User: What is the target, and where does the binder sit on it?

Advisor: The target is protein PhnO from Spirosomataceae, possibly just one domain of it. The site is an exposed strand and a neighboring helix. Every effect on binding described here comes from predicted structures, not from laboratory measurement.

User: The target sequence: MGVVKAPTGELTAPILSFTMLRPATSDDLPFVYESLCDLEETTLPYPAFERIYHANLSNSAVRYVLAEADNVPVGFASCHVQLLLHHAGPVAEIQELYVRPDYRSQGVGQQLIEWFMDEARQAGWVHLEVTSNRKRQRTHAFYERLGLVWTSHKFVWKPDSHFDEMGSTP

The starting minibinder, 63 residues: GIVAIKTVIVVRGDTFKAKVTYYYEDENGEERIAKEEDVKDKLELLERWKEQVTKIFDWYMSQ

Folding the sequences together gives this model.
Amino acid sequence: MGVVKAPTGELTAPILSFTMLRPATSDDLPFVYESLCDLEETTLPYPAFERIYHANLSNSAVRYVLAEADNVPVGFASCHVQLLLHHAGPVAEIQELYVRPDYRSQGVGQQLIEWFMDEARQAGWVHLEVTSNRKRQRTHAFYERLGLVWTSHKFVWKPDSHFDEMGSTP
Amino acid sequence: GIVAIKTVIVVRGDTFKAKVTYYYEDENGEERIAKEEDVKDKLELLERWKEQVTKIFDWYMSQ
Repeated sequence: MGVVKAPTGELTAPILSFTMLRPATSDDLPFVYESLCDLEETTLPYPAFERIYHANLSNSAVRYVLAEADNVPVGFASCHVQLLLHHAGPVAEIQELYVRPDYRSQGVGQQLIEWFMDEARQAGWVHLEVTSNRKRQRTHAFYERLGLVWTSHKFVWKPDSHFDEMGSTP
Repeated sequence: GIVAIKTVIVVRGDTFKAKVTYYYEDENGEERIAKEEDVKDKLELLERWKEQVTKIFDWYMSQ
């Protein structure tokens, strides 16, 4: 937890903290870019990132949410809604969830997920999905505590680009 | 006693919601929830946490 204690029990008054969750804006781009570069452990191509960010801000099927702690941005989450035939309705998927390392374990991630859960209840989404790598056991426990159930695996195929000249083998 | 009070404010369109969570420290030094309160009234929230909430509201109203 995020409580800092004095060695001799000087903590006699509670620590007060405020978190605000709000829709992301265009002004949040620098924070979101830095956050997702950290999340992916790489420098993402900025021109493509910028174009996608602004396109998705104006896309009514996409939700970008910002978390601030005491007026400082500390977290970001994204959700994409699709109308799916086999679910007969809208299904939302969380595509990114990031909390700054120095604010982890303070409940910010849970609050970001709860934002989308609340919207799912209000908008009547069939359900809310997130894909988690099975190697991240702590992440799985986090989602399970929030009431998400692990139900499936994801298969991924990456195109071997055309410049492999059709001669490339797997 | 209570060791932390955390307030989460959610602003979505015309909707204002706040949740105030009071934490105590258990025998292992972990924060545990003692109490949660839902606050739907900006005036009530302001009464509770005037100084810190006012900073957040001033920022919100300036957007």

How do they meet?

Advisor: The binder's first strand pairs, backbone to backbone, with the target strand from Ile15 to Leu21. Its side chains also reach Gln111, Trp115 and Glu119 on the target helix, while the binder's own helix lies over target Leu16 and Phe18.

User: The first step puts methionine in place of both Ile9 and Glu25. Ile9 pairs with the target strand and touches its Met20; Glu25 grazes target Lys5.

Advisor: The pair is predicted to impair binding, and no reliable pose emerges. Losing a strand-favoring, beta-branched residue may matter, but the two mutations cannot be separated.

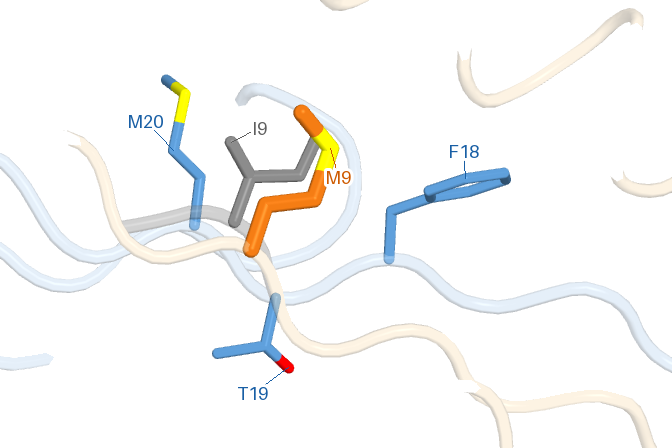
Methionine in place of Ile9 near target Phe18, Thr19 and Met20, with the old side chain gray, the new one orange and target residues blue. Only one of the repeated predictions is pictured each time, with dashes for its possible hydrogen bonds; the description keeps to bonds found in a majority of the models.

User: What about phenylalanine in place of Trp49, which rests against target Leu16 and Phe18?

Advisor: That is expected to reduce affinity. The binder's placement becomes uncertain, perhaps because the smaller ring covers less of this hydrophobic patch.

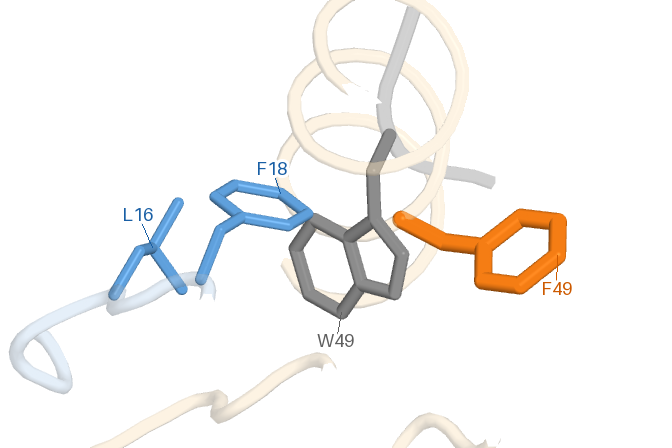
Phenylalanine in place of Trp49, overlaid on the earlier pose, with target Leu16 and Phe18.

User: And glutamate in place of Gly29, whose backbone hydrogen-bonds to target Lys5?

Advisor: It is predicted to be deleterious, leaving no dependable pose. Glycine may allow a backbone shape that other residues adopt poorly.

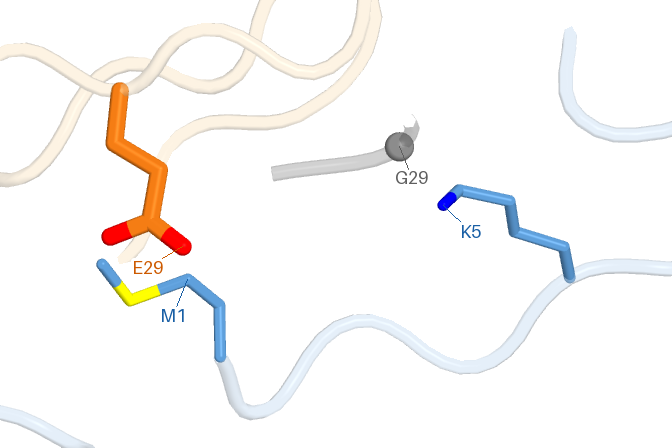
Glutamate in place of Gly29, overlaid on the earlier pose, with target Met1 and Lys5.

User: Next is valine in place of Thr7, which pairs with target Ser17 and Thr19 and touches Phe18.

Advisor: This is predicted to improve binding, and the variant becomes the incumbent. Valine keeps those contacts, the pose shifts, and binder Ile56 reaches target Met20. Exchanging a hydroxyl for a methyl preserves the branched shape and probably suits the aromatic neighbor better.

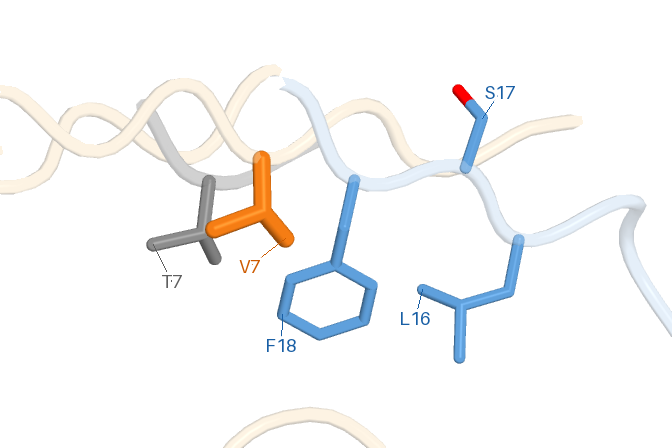
Valine in place of Thr7, with target Leu16, Ser17 and Phe18.

User: How does leucine fare in place of Gln52, which lies against target Phe18?

Advisor: It is expected to reduce affinity. Leucine only brushes target Leu16. Binder Ile9 gains target Met20 and binder Ile56 trades Met20 for Leu16, but binder Val53 loses target Phe18 and binder Val10 loses target Leu21. The helix seems to settle less well over Phe18 despite the added hydrophobicity.

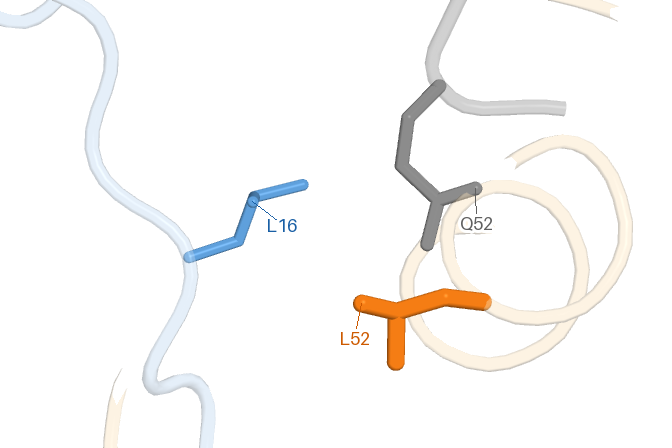
Leucine in place of Gln52 beside target Leu16, with the old binder overlaid on the new pose.

User: What of lysine in place of Val10, which touches target Leu21 and Trp115?

Advisor: That is predicted to be neutral, so the incumbent stays. Lysine still meets Trp115 and forms a salt bridge with target Asp118, but gives up Leu21. The gain and loss may cancel.

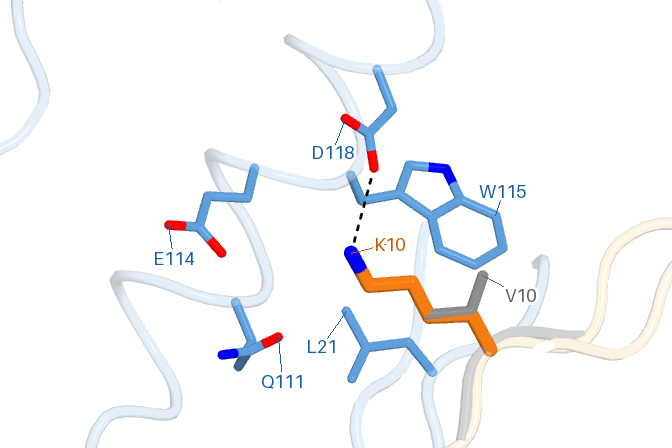
Lysine in place of Val10, with target Leu21, Gln111, Glu114, Trp115 and Asp118.

User: Suppose that mutation comes with lysine in place of Arg12, which leans on target Trp115 and hydrogen-bonds to its backbone.

Advisor: The pair is also predicted to be neutral and is not kept. Both lysines touch Trp115, with Lys10 bridging to target Asp118 and Lys12 to target Glu119. The Leu21 contact and arginine's hydrogen bond disappear, and exposed salt bridges probably do no more than compensate.

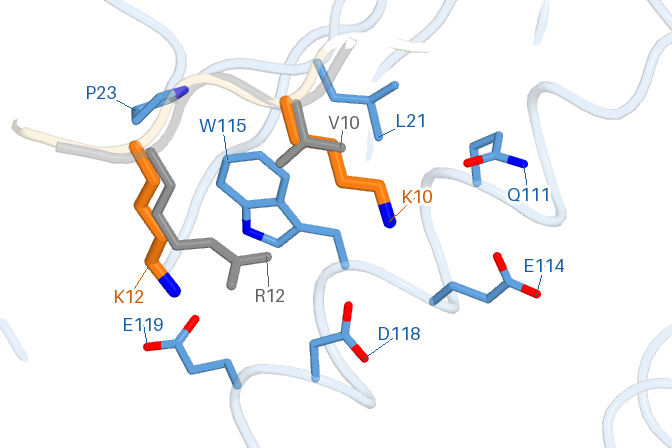
Lysines in place of Val10 and Arg12, with target Leu21, Trp115, Asp118 and Glu119 among the residues drawn.

User: Now valine in place of Arg48, which has no stable target contact, and alanine in place of Gln52, the neighbor of target Phe18.

Advisor: Together they are expected to reduce affinity sharply. No trustworthy pose remains. Alanine offers Phe18 less surface and valine is a poor helix former, so either could contribute.

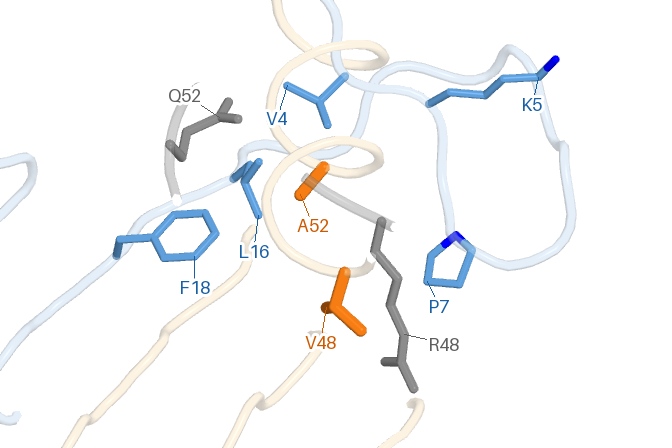
Alanine in place of Gln52 and valine in place of Arg48, overlaid on the earlier pose, with target Val4, Lys5, Pro7, Leu16 and Phe18.

User: And histidine in place of Arg48, alone?

Advisor: It is predicted to be strongly deleterious, again without a reliable pose. Target contacts do not explain this; arginine may support the binder's helix better than histidine or valine does.

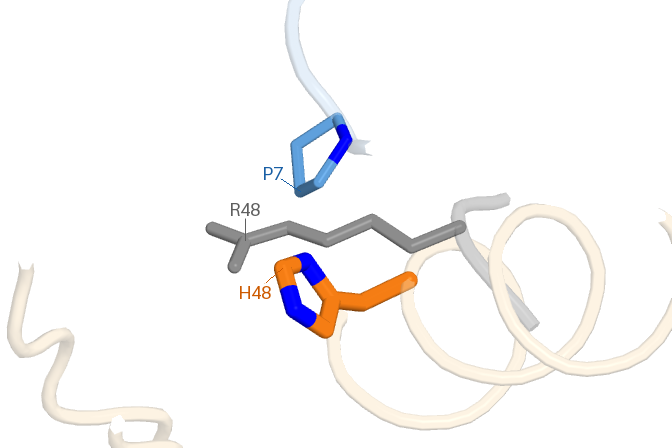
Histidine in place of Arg48, overlaid on the earlier pose, with target Pro7.

User: Take valine in place of Ile5 with methionine in place of Arg12. Ile5 pairs with the target strand and touches its Pro14 and Leu16; Arg12 holds target Trp115.

Advisor: This step is predicted to impair binding severely, and the docking becomes uncertain. It trims a hydrophobic side chain near one end of the strand and removes a positive charge at the other, but neither effect is isolated.

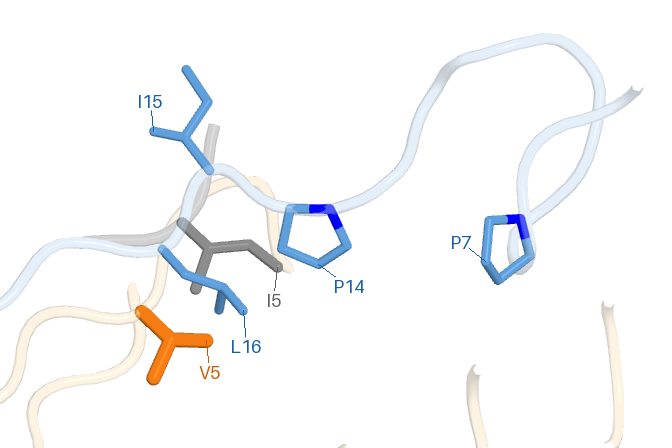
Valine in place of Ile5, with target Pro7, Pro14, Ile15 and Leu16.

User: What about arginine in place of Lys17 and histidine in place of Tyr22? Lys17 now only skims target Gln122, and Tyr22 makes no lasting target contact.

Advisor: The pair is expected to enhance affinity greatly, giving a new incumbent. Neither new residue touches the target consistently, but the pose shifts. Binder Ala4 gains target Ile15, binder Val11 gains target Arg22, and binder Ile9 moves from target Phe18 to Met20. Binder Ile5 and Val10 lose target Pro14 and Leu21, respectively. The benefit may be indirect, through the binder's own sheet, and cannot be assigned to either mutation.

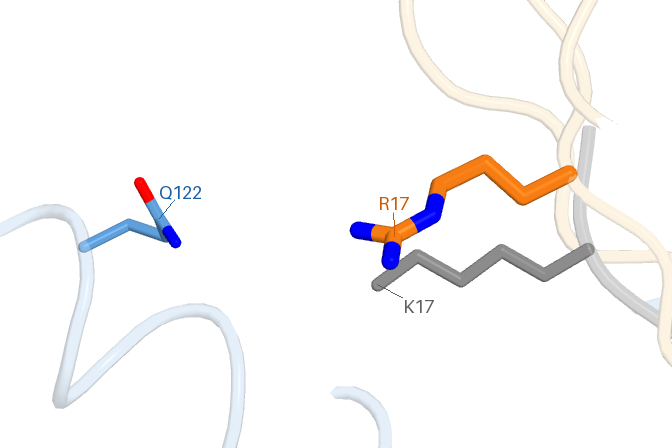
Arginine in place of Lys17, with target Gln122.

User: Then serine in place of Ala4, which touches target Ile15, and methionine in place of Gly29, now without a steady target partner?

Advisor: They are predicted to be highly deleterious. Serine still touches Ile15 and methionine finds no partner, so contacts explain little. A hydroxyl beside a hydrophobic residue could be costly, as could losing glycine.

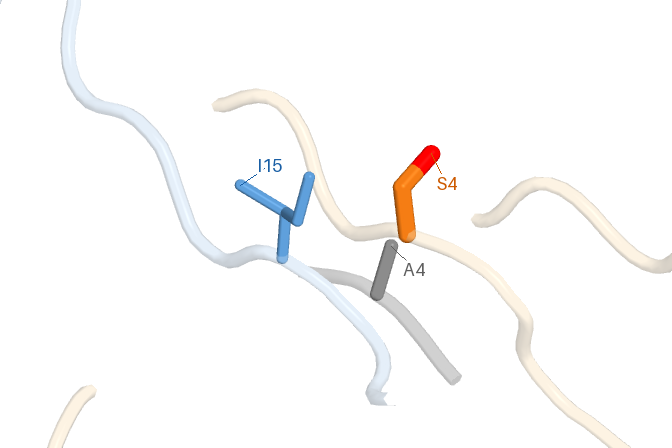
Serine in place of Ala4, with target Ile15.

User: How about valine in place of Ala4, facing that same Ile15?

Advisor: A large drop in affinity is expected. No convincing pose forms, which suggests little room for anything bigger than alanine.

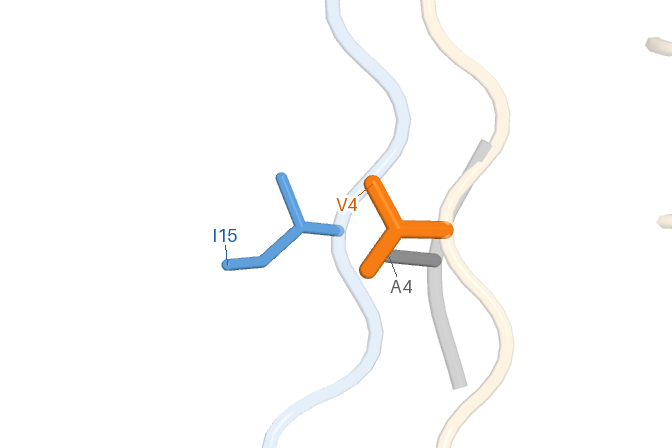
Valine in place of Ala4, overlaid on the earlier pose, with target Ile15.

User: And asparagine in place of Val8, which sits against target Gln111?

Advisor: It is predicted to impair binding greatly. Asparagine keeps that contact and adds a hydrogen bond to Gln111, but the pose moves. Binder Lys6 bonds to the backbone of target Gln106 and binder Trp49 meets target Phe18, while binder Ala4, Val11 and Arg12 lose target Ile15, Arg22 and Glu119, respectively. Asparagine favors strands less than valine does, which may outweigh the new bonds.

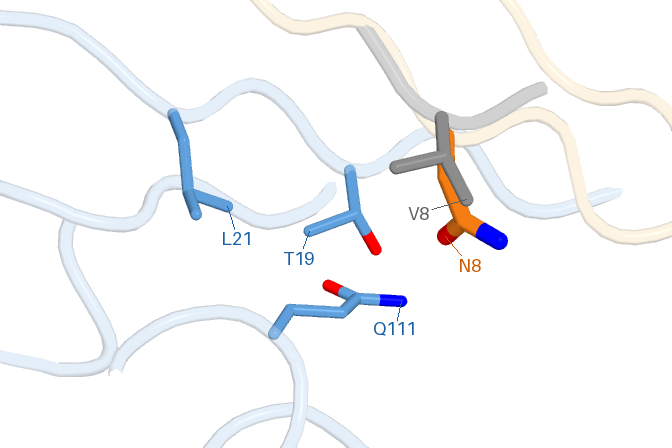
Asparagine in place of Val8, with target Thr19, Leu21 and Gln111.

User: What happens with isoleucine in place of Val7, paired with the target strand beside its Phe18?

Advisor: That is expected to reduce affinity steeply, with no credible pose. Given the threonine result, this position seems to need a nonpolar side chain no larger than valine.

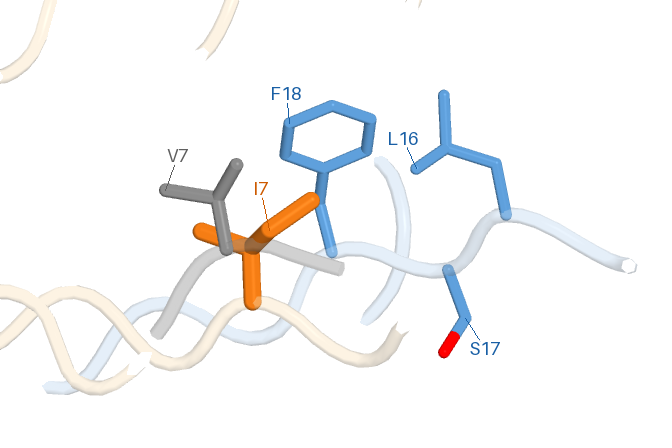
Isoleucine in place of Val7, with target Leu16, Ser17 and Phe18.

User: Consider valine in place of Ala4 with isoleucine in place of Val8, the neighbors of target Ile15 and Gln111.

Advisor: The combination is predicted to be strongly deleterious. Ile8 keeps Gln111, but Val4 only grazes target Pro14 and Ile15. In the shifted pose, binder Ile2 and Ile5 gain Pro14 and binder Ile9 slips from target Met20 to Phe18, while binder Val11 and Lys50 lose target Arg22 and Phe18. Valine at position 4 fares badly alone, so isoleucine need not be responsible.

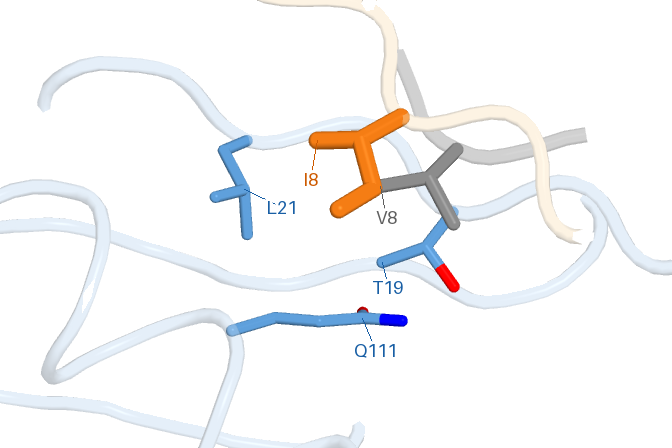
Isoleucine in place of Val8, with target Thr19, Leu21 and Gln111.

User: And isoleucine in place of Val11 with lysine in place of Phe57? Val11 pairs with target Leu21 and touches Met20 and Arg22; Phe57 covers target Pro14, Ile15 and Leu16.

Advisor: This is predicted to impair binding severely, leaving the placement unresolved. A charge on that hydrophobic patch is a plausible cause, though crowding at position 11 is also possible.

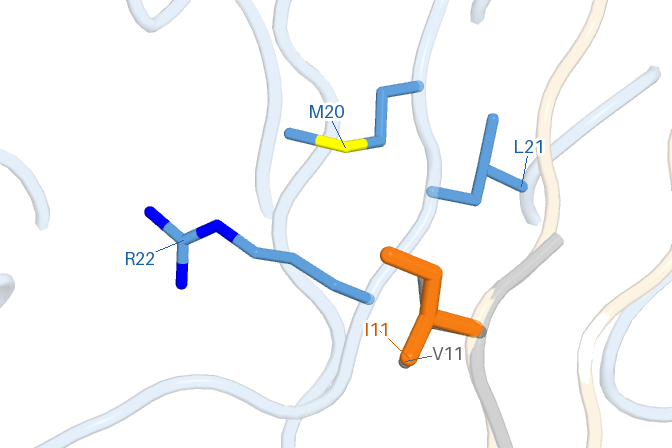
Isoleucine in place of Val11, with target Met20, Leu21 and Arg22.

User: Which design comes out best?

Advisor: The incumbent, carrying valine in place of Thr7, arginine in place of Lys17 and histidine in place of Tyr22. It has a confidently modelled interface and is expected to bind far better than the start.

Its sequence: GIVAIKVVIVVRGDTFRAKVTHYYEDENGEERIAKEEDVKDKLELLERWKEQVTKIFDWYMSQ

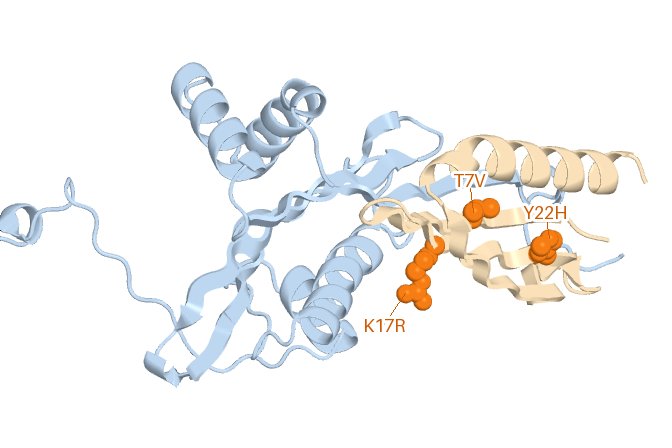
The final complex, with the target pale blue, the binder pale orange and side chains that differ from the start as orange spheres.

User: So what does this target want from a binder?

Advisor: The predictions favor a strand whose positions 3, 5, 7, 9 and 11 pair with the target backbone from Ile15 to Leu21, carrying closely fitted nonpolar side chains. Binder Ala4 meets target Ile15, Ile5 meets Leu16, Val7 meets Phe18, Val8 meets Gln111, and Ile9 and Val11 meet Met20. Binder positions 10 and 12 lie against target Trp115 and tolerated lysine, without predicted gain, before positions 17 and 22 changed.

On the binder's helix, Lys50 and Val53 cover target Phe18, while Thr54, Phe57 and Met61 cover the patch from target Pro14 to Leu16. The predictions also favor keeping binder Arg17 and His22 together, along with Gly29, Arg48, Trp49 and Gln52. They argue against extra bulk at positions 4 and 7, and against trading a well-fitted strand residue such as Val8 for a new hydrogen bond.